# Designing a minibinder against glutamyl-tRNA amidotransferase

The target is glutamyl-tRNA amidotransferase from Succinivibrionaceae.

Target sequence: MSLREDLNVRIKESMLAKNKERTSALRLLLSEIKKVEVDQRITLDDSQIIAIVTKMVKQREESAAQYEAAGREELAQGEKFEISVLQEFLPAQMSEAEVDELIAKALSETGASGMKDMSKVMSFVKPLATGRTDMGSLSKKIKDALNK

Starting binder: MPRFRSARELFEYYLGASFAALRREYERAIARYSGRERRRYKRNYLRYAEVATRDFAEIFRDFGVSEEEIEEEVEEELEELREWLRRYRRRRR

This is the structural model for those sequences.
Amino acid sequence: MSLREDLNVRIKESMLAKNKERTSALRLLLSEIKKVEVDQRITLDDSQIIAIVTKMVKQREESAAQYEAAGREELAQGEKFEISVLQEFLPAQMSEAEVDELIAKALSETGASGMKDMSKVMSFVKPLATGRTDMGSLSKKIKDALNK
Amino acid sequence: MPRFRSARELFEYYLGASFAALRREYERAIARYSGRERRRYKRNYLRYAEVATRDFAEIFRDFGVSEEEIEEEVEEELEELREWLRRYRRRRR
Repeated sequence: MSLREDLNVRIKESMLAKNKERTSALRLLLSEIKKVEVDQRITLDDSQIIAIVTKMVKQREESAAQYEAAGREELAQGEKFEISVLQEFLPAQMSEAEVDELIAKALSETGASGMKDMSKVMSFVKPLATGRTDMGSLSKKIKDALNK
Repeated sequence: MPRFRSARELFEYYLGASFAALRREYERAIARYSGRERRRYKRNYLRYAEVATRDFAEIFRDFGVSEEEIEEEVEEELEELREWLRRYRRRRR
């Protein structure tokens, strides 16, 4: 089942459950998908929808942090709720142990020994980790491992 | 399955928070985009909203809402959004 079909099913389920807040968050994802489809005159596939969801999550994380810093906890929780709904459309997230194992495998498989190899290591890990972990945190861990 | 007496009831039940979210997303988007991207977004926003609202409203057929009722509620929602956008832009000039 495609993510688009999955989105439609989840909207129907949230309406049957009379969950207005969840329905609103799901409608927002649908709106963003349609915006991109109109702009690009295409129909998005699953990988493109995952990219949209990842971007939307990051934007809301930034908003939640701003609200927390300003003491606006109710607004921050609203953003966090939307994040939790959006995350349902992302692939299974990697545990810290899985990330560390991937980094170790990447260093071994690429023969990486220093920062000159950073792009080679990133090319190895990116297809396996994109959408499953914070790529900034992953990049930092790889840098740390290469810099010893 | 919960029963709704009309398309209006179904739209009212889900529209308040959902409509506010669409307006909030417009504000977020124009703050985030710049240059050509912002101009395209502002120009096309009502088109984006119409396409998304019609796609969302298709689900209402599964709740027994007639095509005529769906069309009426979609047009009413889009008119409310157009009025909101008109007021929003006037206040920001």

Every structure and binding effect described here is computed, not measured.

## The faces of binder helices 1 and 2

Step 1 is M1Q+L15V+E25R+N44D, and binding is predicted to be weaker than for the starting design. On helix 1, the binder's E25 forms a salt bridge with target R60. Arginine pairs with target E32 instead and lies against the target's L28, S31 and K35. Meanwhile, binder position 1 loses target L16, and binder Y33 loses its hydrogen bond to target K35. The new pairing may not repay those losses, though no single edit can be blamed.

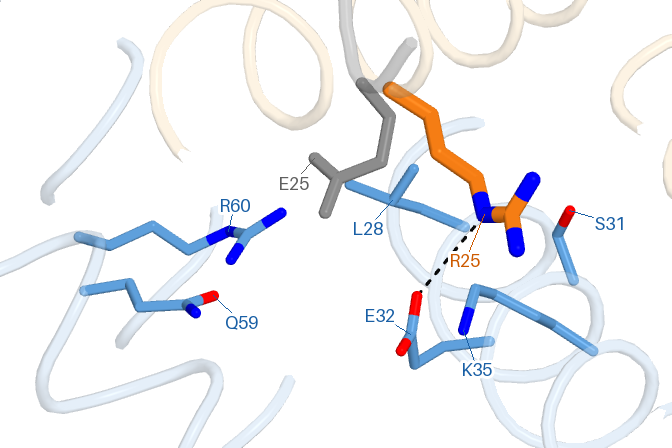
E25R near target E32, K35 and R60, with the old side chain gray, the new one orange and target residues blue. Each close-up shows one of several predicted models, with close polar atoms joined by dashes; only those that persist from model to model count as bonds in the text.

Step 2 applies Y33F+F56I to the starting design. Predicted binding: reduced. Without its hydroxyl, binder loop residue 33 cannot hydrogen-bond to target K35. On helix 2, the F56 ring spans the target's I11, M15, T23 and R27, whereas isoleucine reaches only I11 and L30. The binder's I59 and F63 also lose target M15, so thinner hydrophobic packing is a plausible contributor.

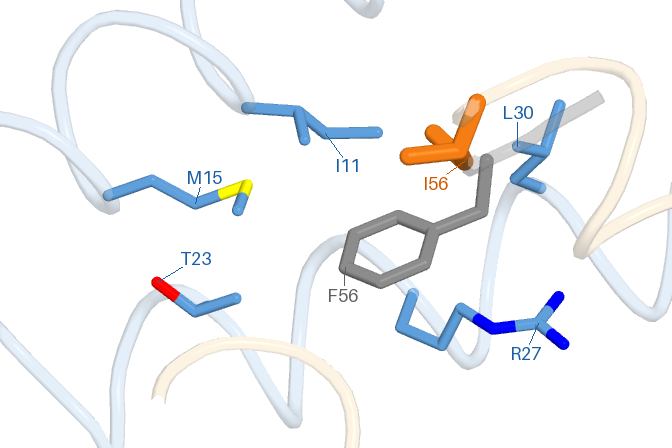
F56I among target I11, M15, T23, R27 and L30.

Step 3 tries Y14K+Y48F, and the computed verdict is an impaired binder. The binder's Y14, on helix 1, rests against target M15 and T23 and hydrogen-bonds to the M15 backbone, while lysine only grazes M15. On helix 2, F48 keeps target K35 but gives up V38 and the tyrosine's hydrogen bond to D39. Either loss could matter, and the starting design stays.

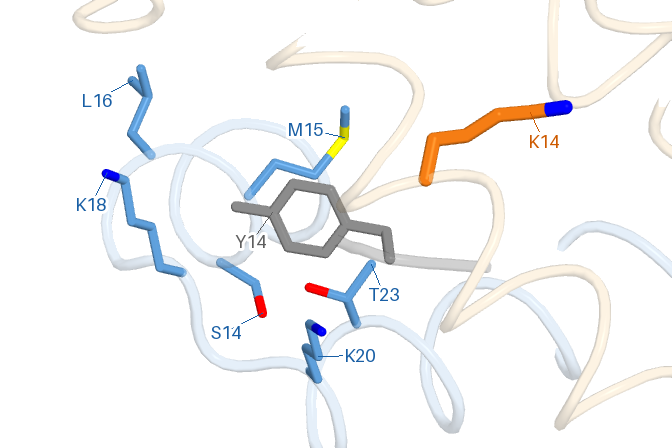
Y14K beside target M15, K18 and T23.

Step 4 swaps in Y14F+D55E, which boosts predicted binding. The binder's F14 lacks the backbone hydrogen bond but nestles among target M15, K18, N19, K20 and T23, suggesting that the ring matters more here than the hydroxyl. On helix 2, E55 retains the aspartate's contact with target L30 and salt bridge to K34. The credit cannot be divided, and both edits enter the running best.

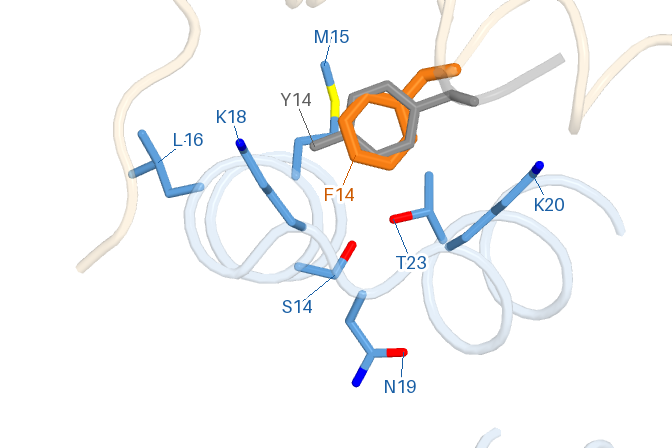
Y14F with target M15, K18, N19, K20 and T23.

## The rim and the binder's N-terminal loop

Step 5 makes R40K, which is expected to leave binding about the same. Both arginine and lysine at this helix 2 position only brush target D39. Keeping the charge at such a peripheral site presumably changes little, and the edit is not carried forward.

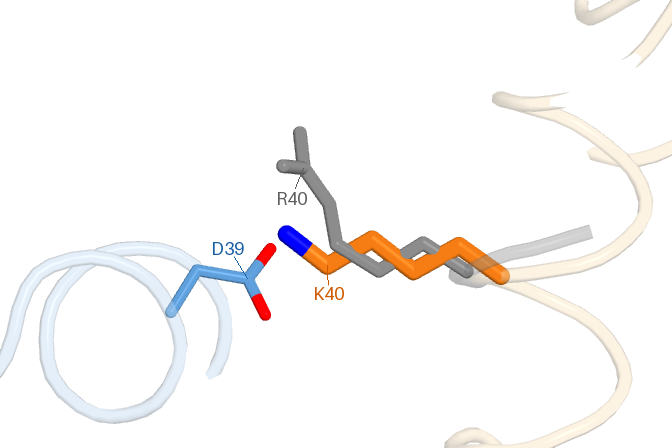
R40K next to target D39.

Step 6 is P2R. Modelled binding: essentially unchanged. Proline in the binder's N-terminal loop makes glancing contact with target K18, and arginine finds no lasting partner. There seems to be little to gain or lose, so P2 stays.

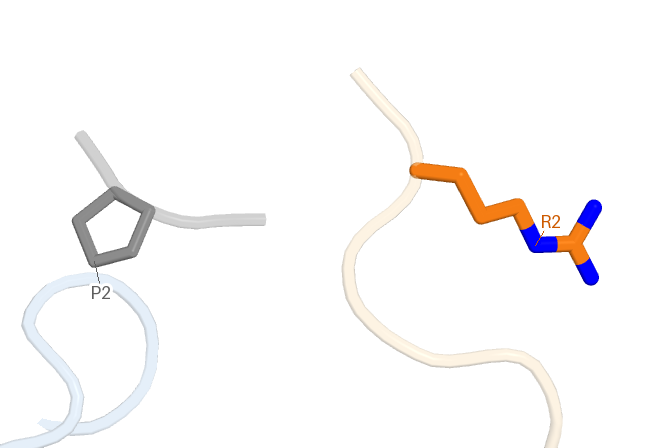
P2R, with the old binder laid onto the new pose and no target residue close enough to draw.

Step 7 combines F4W+R32N+R47E+I59V, giving a roughly equivalent binder in the prediction. The binder's W4 still leans on target K18, and E47 still touches target V38. The shorter N32 nearly loses target Q59, which binder R28 picks up, while V59 keeps target K12 and trades I11 for M15. These contacts appear tolerant, although gains and losses could be cancelling. None of the edits is kept.

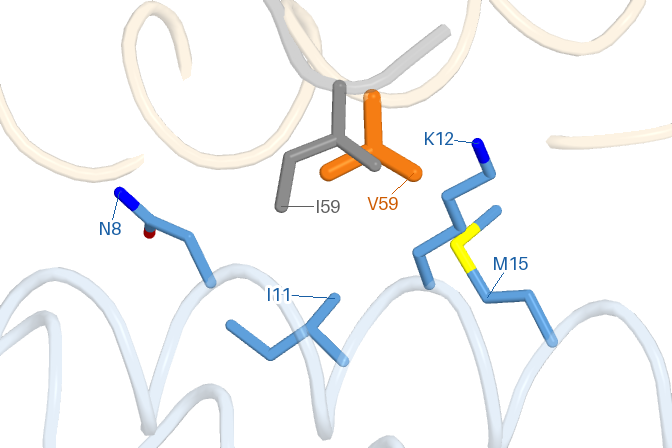
I59V near target N8, I11, K12 and M15.

## Along binder helix 2

Step 8 puts L10V+T53Y into the running best and impairs predicted binding. Binder position 10, on helix 1, hardly reaches target M15 with either side chain. The clearer change is on helix 2, where T53 hydrogen-bonds to target R27 and tyrosine merely lies against it. A small hydroxyl side chain probably suits that arginine better, though T53Y is not tested alone.

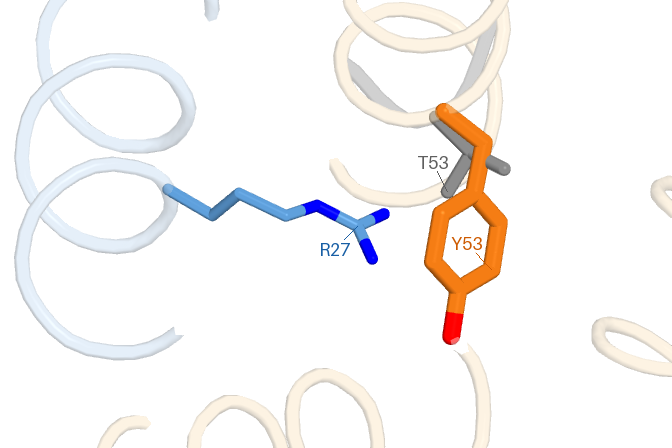
T53Y beside target R27.

Step 9 introduces R3E+A7P+V51A+R86E, and binding is expected to improve. The binder's A51 keeps target K34 but loses V38, while P7 on helix 1 and E86 on helix 3 have no stable contact with the target. Loop residue 3 only skims target K18, though glutamate should suit that lysine better than arginine does. A less positive binder may be favored by this lysine-rich surface, but the contacts do not really explain the gain. All four edits join the running best.

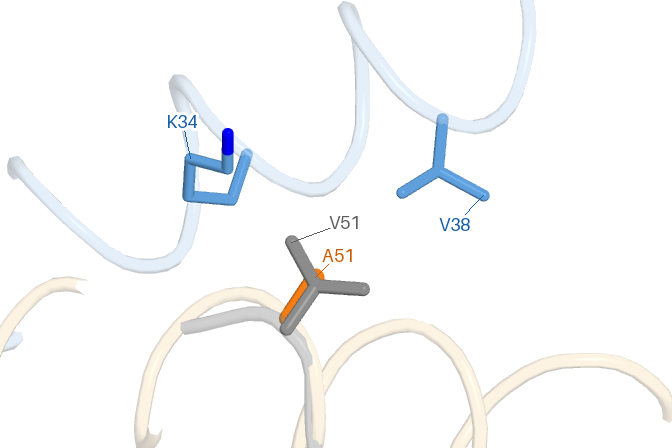
V51A with target K34 and V38.

Step 10 is E37W, on binder helix 2. Predicted binding: reduced. The glutamate sits just within reach of target K55, whereas tryptophan has no consistent target contact, and binder Y33 stops resting against target K35. Losing a weak charge attraction might contribute, but such a marginal contact is a thin explanation.

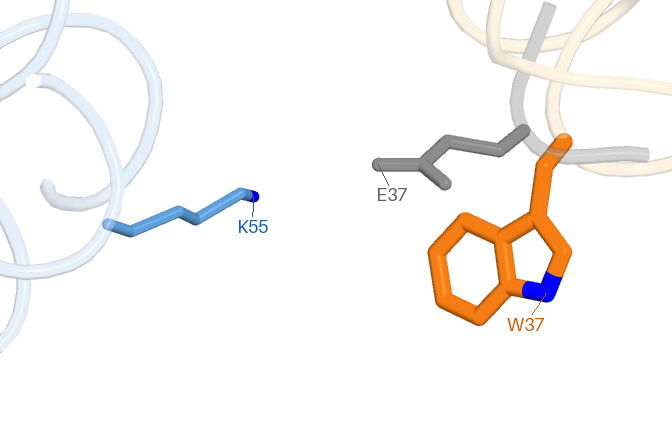
E37W near target K55.

Step 11 tests A52S, and the computed verdict is an improved binder. The binder's alanine already sits against target S31 and K34. Serine preserves that fit and adds hydrogen bonds to target R27 and S31, although binder E55 loses its packing against K34. This edit stands alone, so it earns the credit, probably by supplying a polar partner with little added bulk. S52 is carried forward.

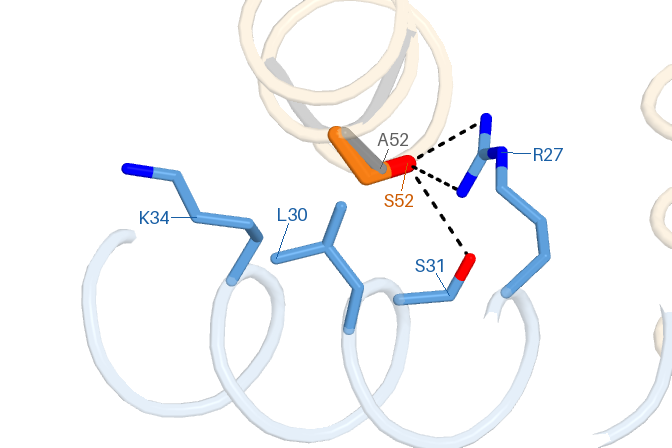
A52S among target R27, L30, S31 and K34.

## Binder position 18 and the aromatic contacts

Step 12 swaps P2A+S18Y+Y48F+F63P into the running best, and predicted binding falls steeply. On helix 1, Y18 still touches target R27 but lacks the serine's hydrogen bond. The binder's F48 keeps its packing without the hydrogen bond to target D39, and A2 loses only a faint contact with target K18. P63 abandons target K12 and L16, and proline, having no backbone NH, may also distort helix 2. Several of these costs probably add up.

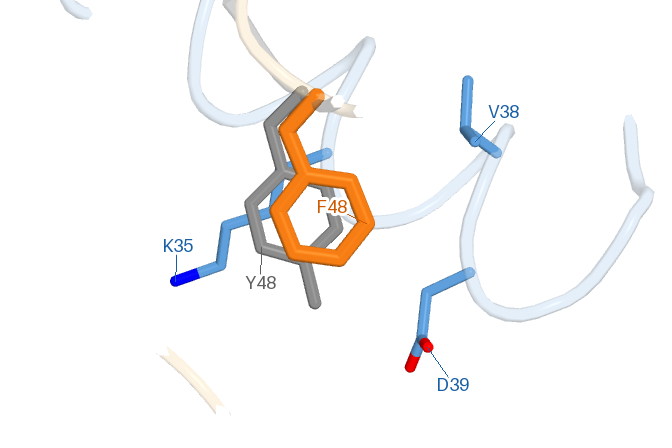
Y48F against target K35, V38 and D39.

Step 13 makes F14Y+S18G+R40K+A51V, which is expected to leave binding much as it is. The binder's Y14 still covers target M15 and T23. G18 gives up the hydrogen bond to target R27, and binder S52 loses its bond to target S31. In return, the binder's V51 regains target V38, and K40 settles against target D39. Added packing may offset the polar losses, and the running best is unchanged.

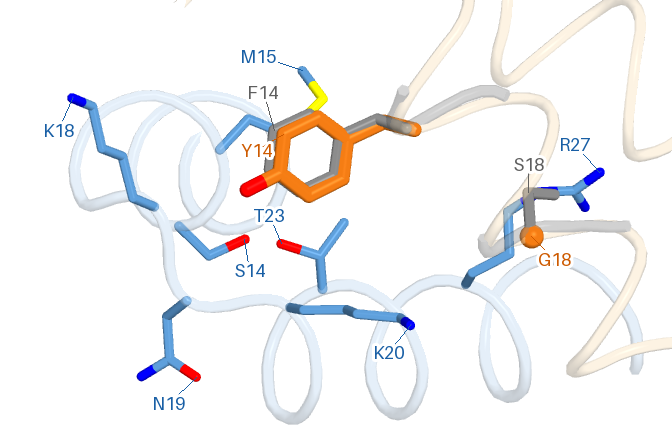
F14Y and S18G near target M15, K18, K20, T23 and R27.

## Around target R4 and K34

Step 14 is A49R+E55K. Modelled binding: reduced. In the running best, E55 forms salt bridges with target R4 and K34. Lysine can lie along target L30 and K34 but cannot replace those bridges. Also on helix 2, R49 gains a hydrogen bond to target S31 while bringing positive charge near R27, and binder S52 loses its bond to that arginine. Both edits plausibly work against an already positive patch.

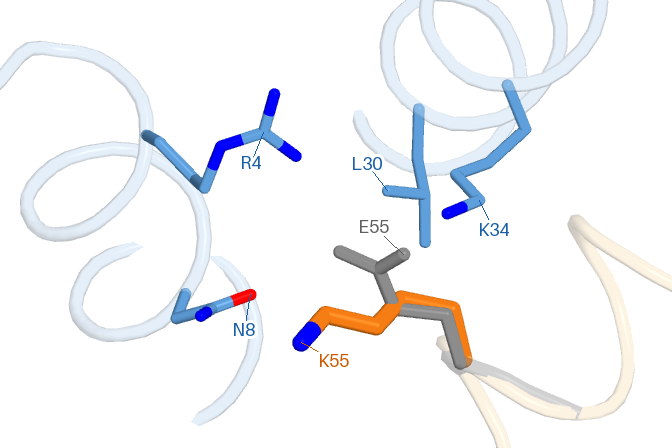
E55K with target R4, N8, L30 and K34.

Step 15 tries R28Y+E55D, and the prediction is an impaired binder. The binder's D55 keeps the salt bridges to target R4 and K34. On helix 1, however, Y28 exchanges the arginine's bridges to target E79 and E82 for packing and a backbone hydrogen bond at Q59. Binder S18 and R32 also lose their hydrogen bonds to the target. R28Y looks the likelier cause, even though it removes a like charge near target R60, but the shorter aspartate may contribute.

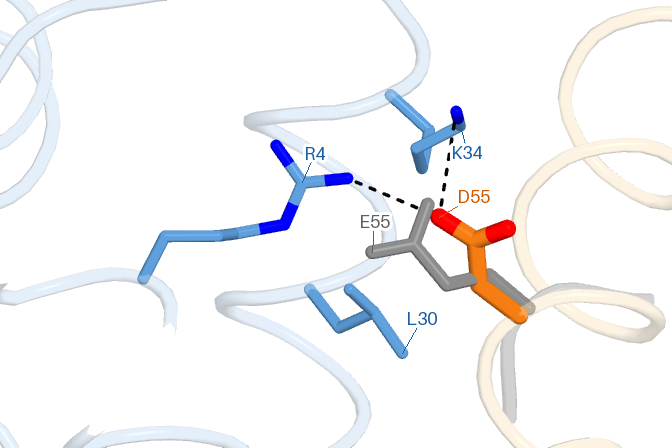
E55D beside target R4, L30 and K34.

Step 16 puts A49L+E55R+F60Y+F63Y into the running best and weakens predicted binding. The binder's R55 keeps target L30 but loses the salt bridges, as lysine does. Binder Y60 still meets target M15, Y63 holds L16 but lets go of K12, and L49 makes no sustained contact. Binder S52 again loses its bond to target R27. Charge reversal at 55 is a reasonable suspect, although both steps that reverse it also alter position 49.

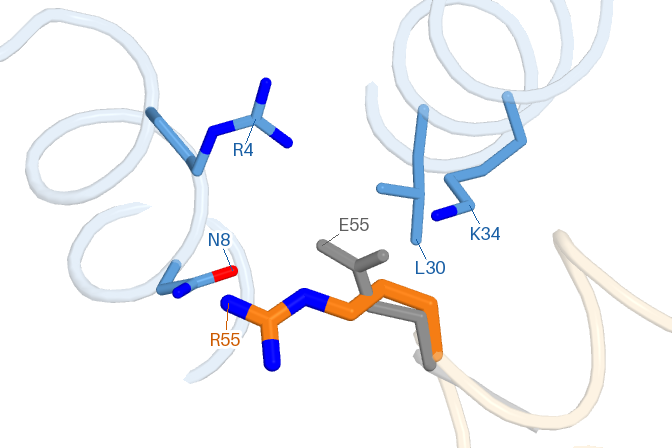
E55R near target R4, N8, L30 and K34.

## The whole interface

The best design is the one from step 11, carrying R3E+A7P+Y14F+V51A+A52S+D55E+R86E. It is predicted to bind far better than the start, and its interface is modelled with confidence.

Final binder: MPEFRSPRELFEYFLGASFAALRREYERAIARYSGRERRRYKRNYLRYAEASTREFAEIFRDFGVSEEEIEEEVEEELEELREWLERYRRRRR

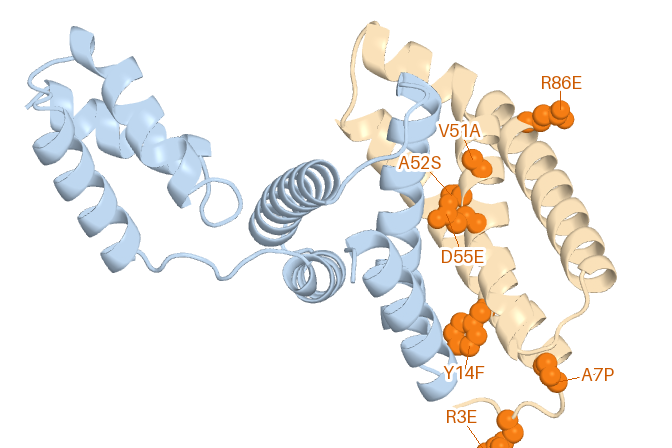
The final complex, with the target pale blue, the binder pale orange and side chains that differ from the start as orange spheres.

The predictions favor hydrophobic cover over the target's I11, M15, L16 and T23, supplied by binder F14, F56, I59, F60 and F63. Position 14 appears to accept phenylalanine or tyrosine, and 59 a smaller valine. Variants containing K14, I56 or P63 fare worse, each alongside other edits.

Around target R27 and S31, they favor small hydroxyl side chains at binder positions 18, 52 and 53. S52 has the cleanest evidence, while tyrosine at 18 or 53 appears only in poorer designs. The binder's Y33 and Y48 also seem worth keeping for their hydrogen bonds to target K35 and D39.

Finally, they favor matched charges: binder E55 against target R4 and K34, binder R28 against target E79 and E82, and binder E25, D62 and E3 against target R60, K12 and K18 respectively. The changes to avoid are positive charge at binder position 55, bulky replacements for the small polar residues facing target R27, and proline in place of a packing residue on helix 2.